User: The target is 6-carboxy-5,6,7,8-tetrahydropterin synthase from Acidobacteriota.

Target sequence: MAITLSLRRPFVADHFHDLPGFQEDRHGHNWEVEAAVELASEAGEPAFAQALDTWVEAVDYRLLNDLPALAGRNPTAELLAEQAFLHLKDAALEPRWVRIREKANYWALCHAEMTP

Starting binder: RYIAIALRQDGDDVYVRARYVLDDGSTKEARARFPARDDDGTLTLLHYERQSPDVQDLYVVFGGVRLLFRYENDTLTVTQLN

Here is the predicted structure of the unmutated complex.
């Protein structure tokens, strides 16, 4: 029987936007990432936590626009959610979803196995 | 494959933008608006439902999970519901 486990981590990071009709100078937020993965049992939690903490360490106290993984794209909450999701998959985990909160009224979700 | 979604609360509405990423890397987009409001502004315990003629929904919740979203004819979806 598989279980679903979620973990949550805060992080601090700056970003700026250079989008048509929306431009903001560099500014920061208190972000939060939360991820849920399927595990065979609770024995998988340490590896899950380590993978999530690795991703968090790569974004924490950074200017997101400079991160190589974003390849010059605007660092939106949904892009971060997608990148964290893919990071977990690359770590051989089975993420169900990743949620990123950029600020009180804005967050994003990357969710597995959607059929359009 | 997966769906990447942005949610933004603006006034008494929640705006949703979604990008579906399929196994072959192709993408598709959708947008929706739900008349819903989270009083503490965290988007963690939202309802809005109503099977109006063309559906809608939303839910979300969190912690204990749940989700849903839906919309319908111009699509969206999501789901889980534990």
């Amino acid at each position: 029987m598989a279980i679903t486990l979620s973990l949550r981590r805060p992080f601090v990071a700056d970003h700026f936007h250079d989008l048509p009709g929306f431009q903001e100078d560099r500014h920061g937020h208190n972000w939060e990432v939360e991820a849920a993965v399927e595990l065979a049992s609770e024995a998988g939690e340490p590896a899950f936590a380590q993978a999530l903490d690795t991703w968090v360490e790569a974004v924490d106290y950074r200017l997101l626009n400079d991160l190589p993984a974003l390849a010059g794209r605007n660092p939106t909450a949904e892009l971060l959610a997608e990148q964290a999701f893919l990071h977990l998959k690359d770590a051989a985990l089975e993420p169900r979803w990743v949620r990123i909160r950029e600020k009180a009224n804005y967050w994003a979700l990357c969710h597995a196995e959607m059929t359009p | 494959r997966y769906i990447a979604i942005a949610l933004r609360q603006d006034g008494d509405d929640v705006y949703v933008r979604a990008r579906y990423v399929l196994d072959d890397g192709s993408t598709k987009e959708a947008r929706a608006r739900f008349p819903a409001r989270d009083d503490d502004g965290t988007l963690t315990l939202l309802h809005y439902e109503r099977q109006s003629p063309d559906v809608q929904d939303l839910y979300v919740v969190f912690g204990g999970v749940r989700l849903l979203f839906r919309y319908e004819n111009d699509t969206l979806t999501v789901t889980q519901l534990n």

All structures and binding outcomes here come from computation, not experiment. What does the first step, L45I in the binder, do?

Expert: L45I is level by the score with the starting design, which remains the reference. Neither leucine nor isoleucine keeps a lasting contact with the target from this spot on strand 4, so moving the side chain's branch point appears to matter little.

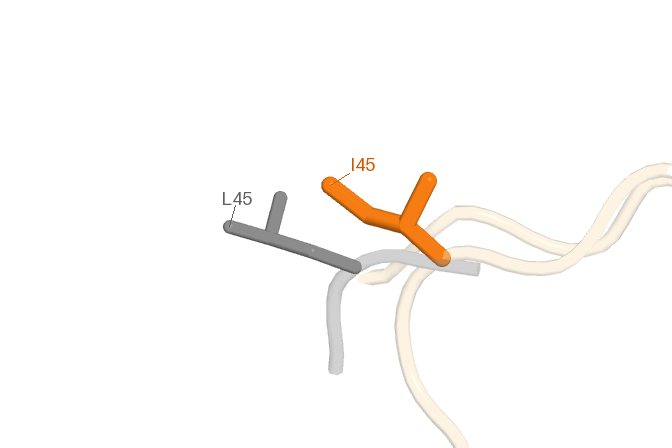
L45I, with the old side chain gray and the new one orange; target residues, otherwise blue, are too distant to be drawn. Each close-up shows one of several predicted models, with close polar atoms joined by dashes; a bond that most other predictions lack is treated as absent in the text.

User: What about A6L together with V21H?

Expert: The pair is inferior by the score. On strand 1, A6 rests against target E78, and leucine reaches target Y106 too. Position 21 on strand 2 only grazes target E82 either way. Meanwhile, binder L7 loses its packing against target W107, and binder Q9 loses a hydrogen bond to target N105. The bulkier leucine may disturb strand 1, but the two substitutions cannot be separated.

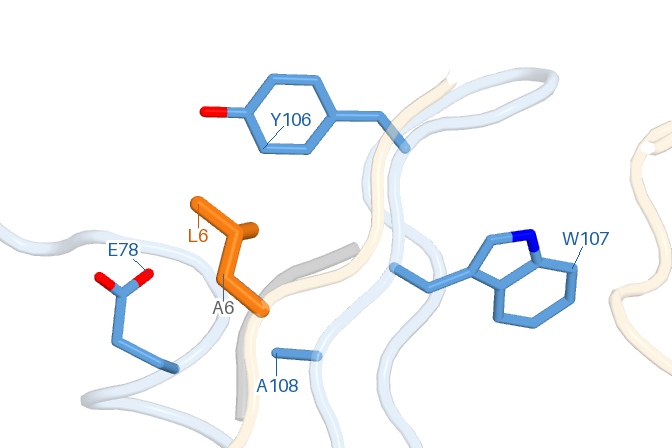
A6L with target E78, Y106, W107 and A108.

User: How does T77N fare?

Expert: It ties with the reference and is not kept. Both polar side chains on strand 7 lack a stable target partner. Binder R1 gains packing against target E113, without evident benefit.

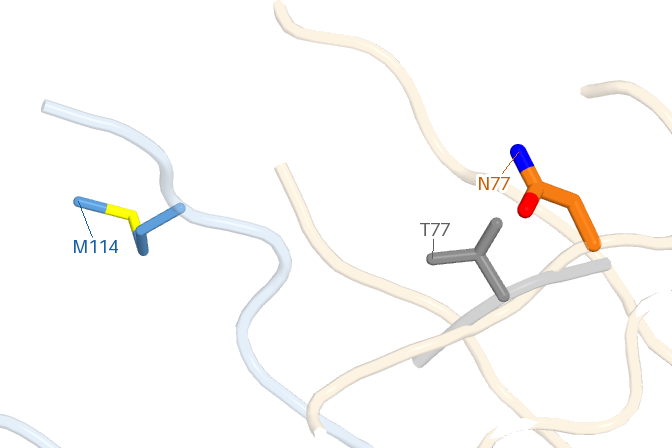
T77N with target M114.

User: And Y2N?

Expert: By the score, Y2N is far inferior. On strand 1, Y2 hydrogen-bonds to target E82 and nestles against the target's E82, F85, L86 and C110. With asparagine, the binder cannot be placed reliably, so its new contacts are unknown. A small polar amide probably cannot cover this largely hydrophobic patch as the aromatic ring does.

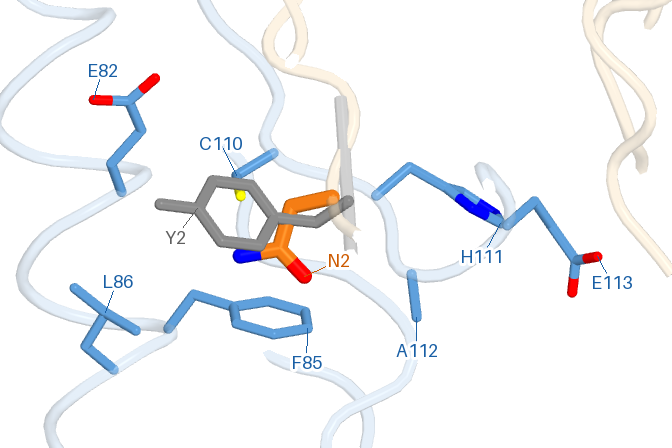
Y2N with target residues including E82, F85, L86 and C110.

User: What happens with L22H?

Expert: The score is essentially unchanged, and the reference stands. Neither leucine nor the more polar histidine engages the target consistently from this strand 2 position.

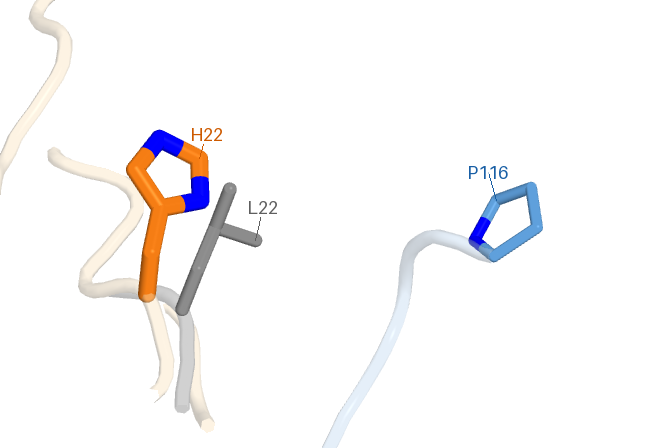
L22H with target P116.

User: What does R1I do?

Expert: R1I is inferior by the score. R1, in the loop at the binder's N-terminus, shares a backbone hydrogen bond with target E113, whereas the isoleucine variant yields no trustworthy arrangement. A backbone bond alone does not explain the preference, though arginine's positive charge may suit the nearby glutamate.

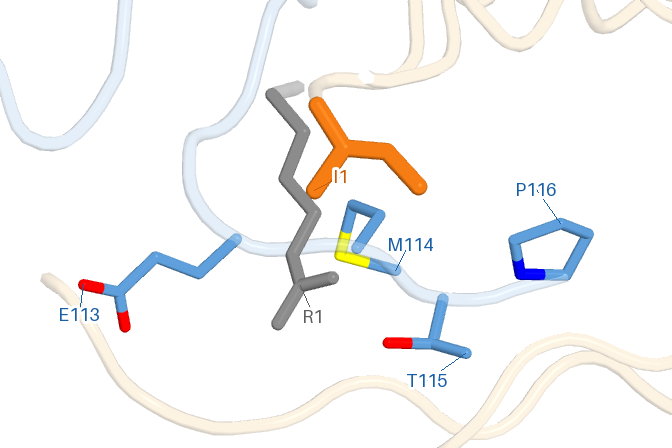
R1I with target E113, M114, T115 and P116.

User: Suppose G41P and Q56D come together?

Expert: That design is far superior by the score and becomes the reference. Loop residue G41 has a backbone hydrogen bond with target N105; proline instead lies against target A104 and N105 and makes a backbone hydrogen bond to target W107. On strand 5, Q56 has no regular partner, while aspartate sits near target E113, a normally unfavorable meeting of like charges.

The binder also shifts. Its R1 gains packing and a salt bridge with target E113, and its T42 settles against target W107, while its L7 and F62 lose packing with target W107 and W97, respectively. Replacing flexible glycine may steady the loop, but neither substitution is tested alone.

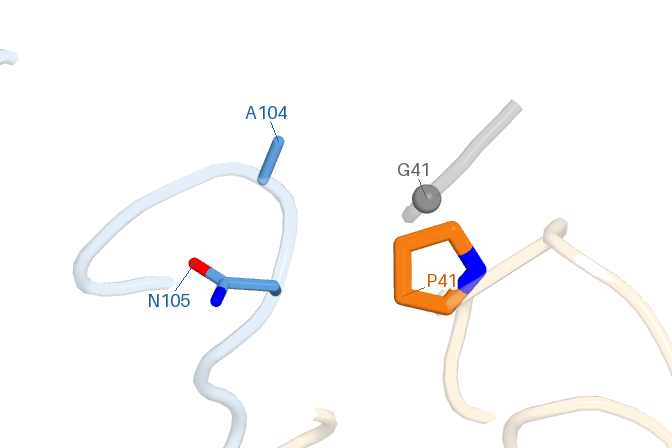
G41P with target A104 and N105.

User: How does R50Y compare with that?

Expert: R50Y is superior by the score and is carried forward. Arginine on strand 4 meets only target P116, whereas tyrosine lies along the target's E113, M114, T115 and P116. Binder L43 also picks up target A108. The gain could reflect the broader contact or simply the removal of arginine.

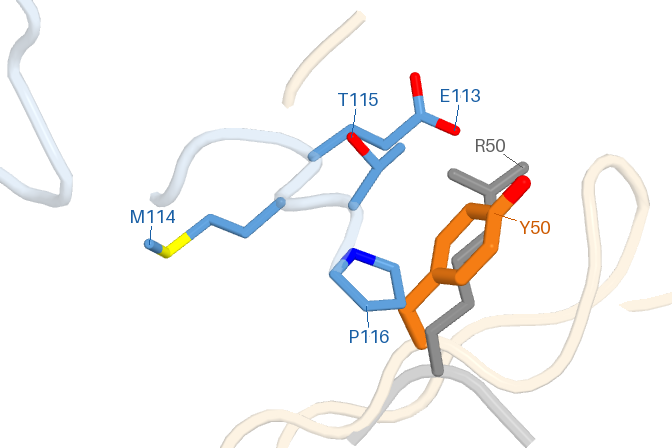
R50Y with target E113, M114, T115 and P116.

User: What comes of T42D?

Expert: This step is inferior by the score. Threonine in the binder's loop leans on target W107, but aspartate hardly reaches it, and neighboring binder L43 loses target A108 and L109. A carboxylate is probably a poorer match for the indole ring than threonine with its methyl group.

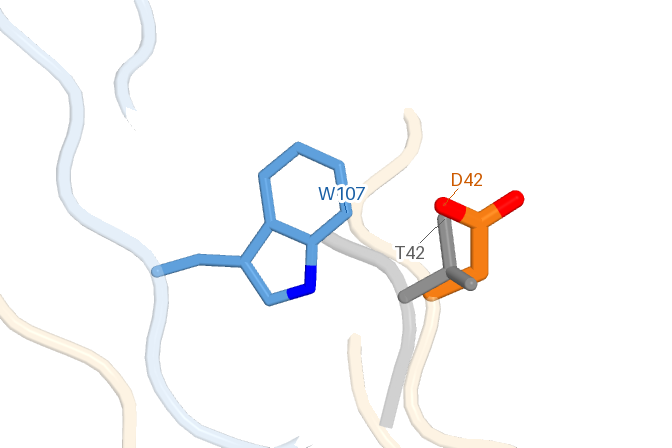
T42D with target W107.

User: And L7V?

Expert: It scores on a par with the reference, so leucine stays. Both residues on strand 1 form a backbone hydrogen bond with target W107, and valine adds packing there. Binder P41 gains contact with target A104 while binder L43 loses target L109, so the changes may offset one another.

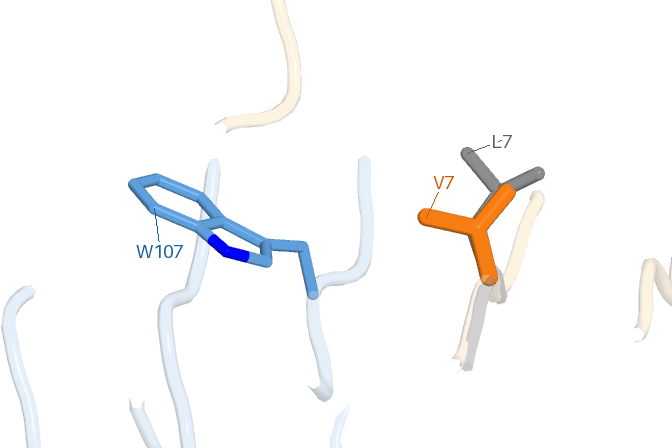
L7V with target W107.

User: What is the effect of Q9F?

Expert: The result is far inferior by the score. Q9 ties strand 1 to target N105 through hydrogen bonds involving the backbone. Phenylalanine merely rests against that residue, and binder T42 and L43 lose their packing with target W107 and A108, respectively. The large nonpolar ring seems to disrupt both a polar anchor and the loop's fit.

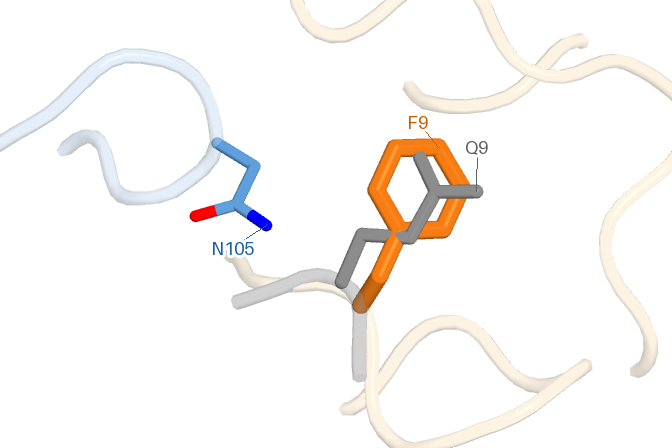
Q9F with target N105.

User: How about Y50P?

Expert: Y50P is comparable by the score, and the reference keeps tyrosine. The ring's contact along target E113 to P116 shrinks to a light touch on M114 and T115. Binder R1 loses its salt bridge, and binder L43 and Y48 lose target A108 and H111, respectively. In exchange, binder L45 meets target L109, and binder D56 contacts target E113 and hydrogen-bonds to the backbone of target M114. Either these gains compensate, or the earlier benefit comes mainly from removing arginine.

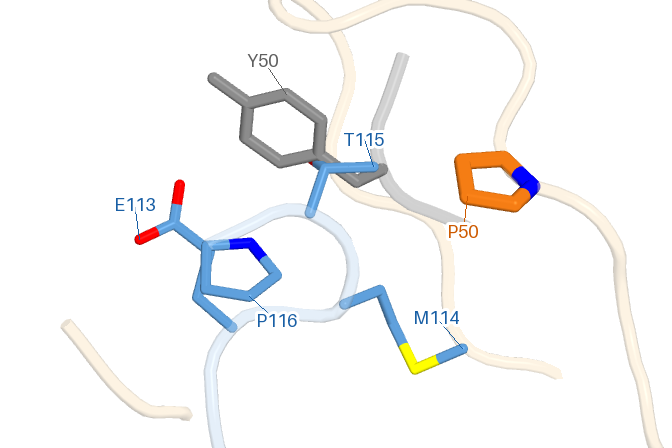
Y50P with target E113, M114, T115 and P116.

User: What does I5F change?

Expert: By the score, very little, and it is not adopted. Either residue on strand 1 pairs its backbone with target L109 and packs against it, and binder A4 gains contact with target C110. The site appears to accept both hydrophobic shapes.

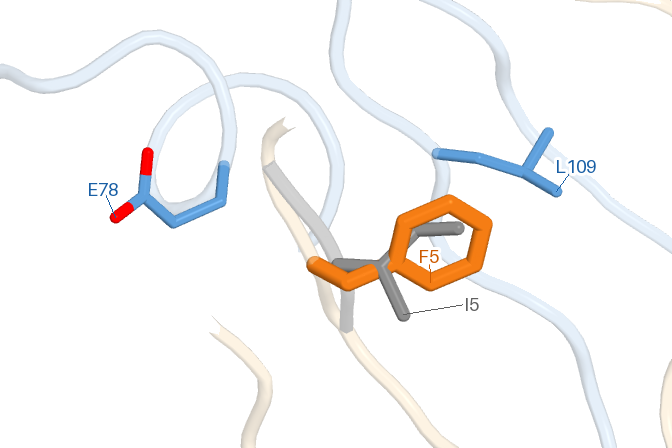
I5F with target E78 and L109.

User: And A4V?

Expert: A4V is superior by the score, giving a new reference. Alanine on strand 1 only brushes target E78, L109 and C110, while valine fits against target E78, E82 and C110. Binder P41 gains target A104, and binder L43 loses target A108. Valine's extra methyl groups plausibly fill spare room beside the target's helix, and its branched shape suits a strand.

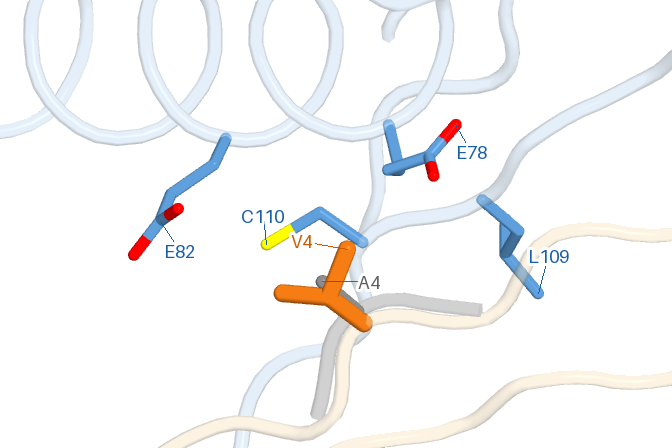
A4V with target E78, E82, L109 and C110.

User: What about P41N with D56H?

Expert: Together they match the reference by the score and are not retained. Asparagine keeps the loop's contact with target N105 and backbone hydrogen bond to target W107, but drops target A104. Histidine replaces the like-charge pairing at target E113 with a hydrogen bond and packing. Binder L43 regains target A108, while binder Y50 loses target E113. The substitutions may cancel, or both may be neutral.

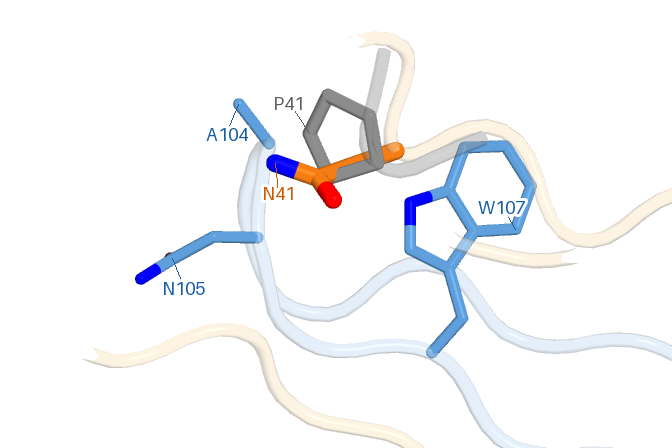
P41N with target A104, N105 and W107.

User: How do R8M and L43I fare together?

Expert: By the score, they are inferior. On strand 1, methionine contacts target Y106 just as arginine does. In the loop, L43 has a backbone hydrogen bond to target R99 and lies against target R99, W107 and L109; isoleucine retains only W107. Binder L46 gains target W97 and L109, but binder L45 loses target W97 and H111, and binder P41 loses target A104. Isoleucine's earlier branching may fit the loop poorly, although losing the charge of R8 could also contribute.

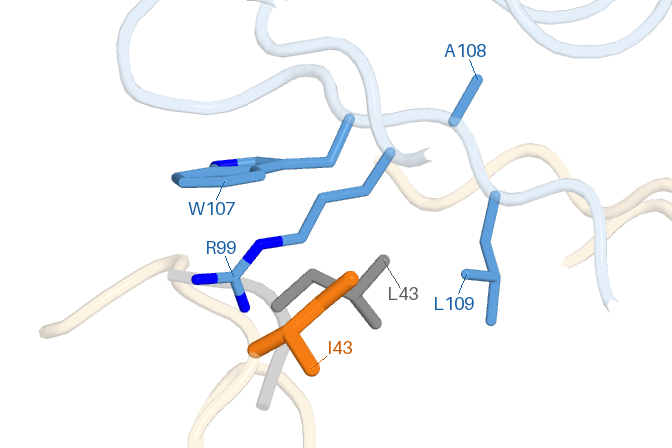
L43I with target R99, W107, A108 and L109.

User: Which design is best overall?

Expert: The one carrying A4V, G41P, R50Y and Q56D. It is far superior to the start by the score, and its interface is predicted with confidence.

Final binder: RYIVIALRQDGDDVYVRARYVLDDGSTKEARARFPARDDDPTLTLLHYEYQSPDVDDLYVVFGGVRLLFRYENDTLTVTQLN

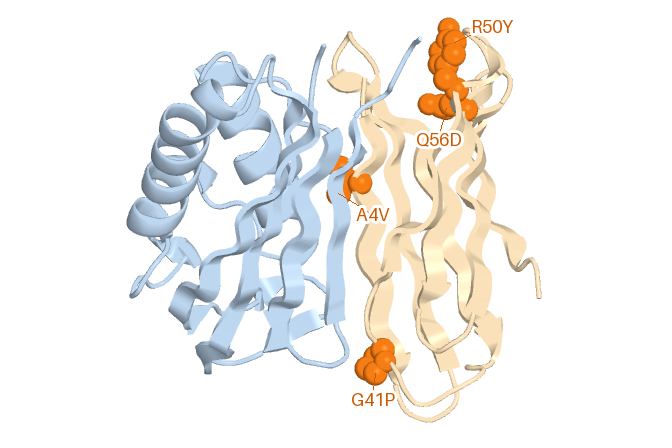
The whole final complex, with the target pale blue, the binder pale orange and side chains that differ from the start as orange spheres.

User: What does this target want from a binder?

Expert: The predictions favor a strand that pairs with the target's backbone, joining binder positions 1, 3, 5, 7 and 9 to target E113, H111, L109, W107 and N105. Along it, they prefer arginine at 1, tyrosine at 2 against the target's helix, valine over alanine at 4, and polar glutamine at 9. Positions 5 and 7 tolerate the hydrophobic alternatives tried. Binder R17 and R19 form modelled salt bridges with target E78 and E82, though no step tests them.

Around target W107, the favored binder loop has threonine at 42, leucine at 43, and proline or asparagine at 41, seen with aspartate or histidine at 56, respectively. At binder position 50, facing the target's C-terminal tail, uncharged tyrosine or proline is preferred to arginine.

The predictions argue against isoleucine at binder position 1, a small polar residue at 2, a bulky ring at 9 and a negative charge at 42. They also disfavor A6L with V21H and R8M with L43I, each judged only as a pair.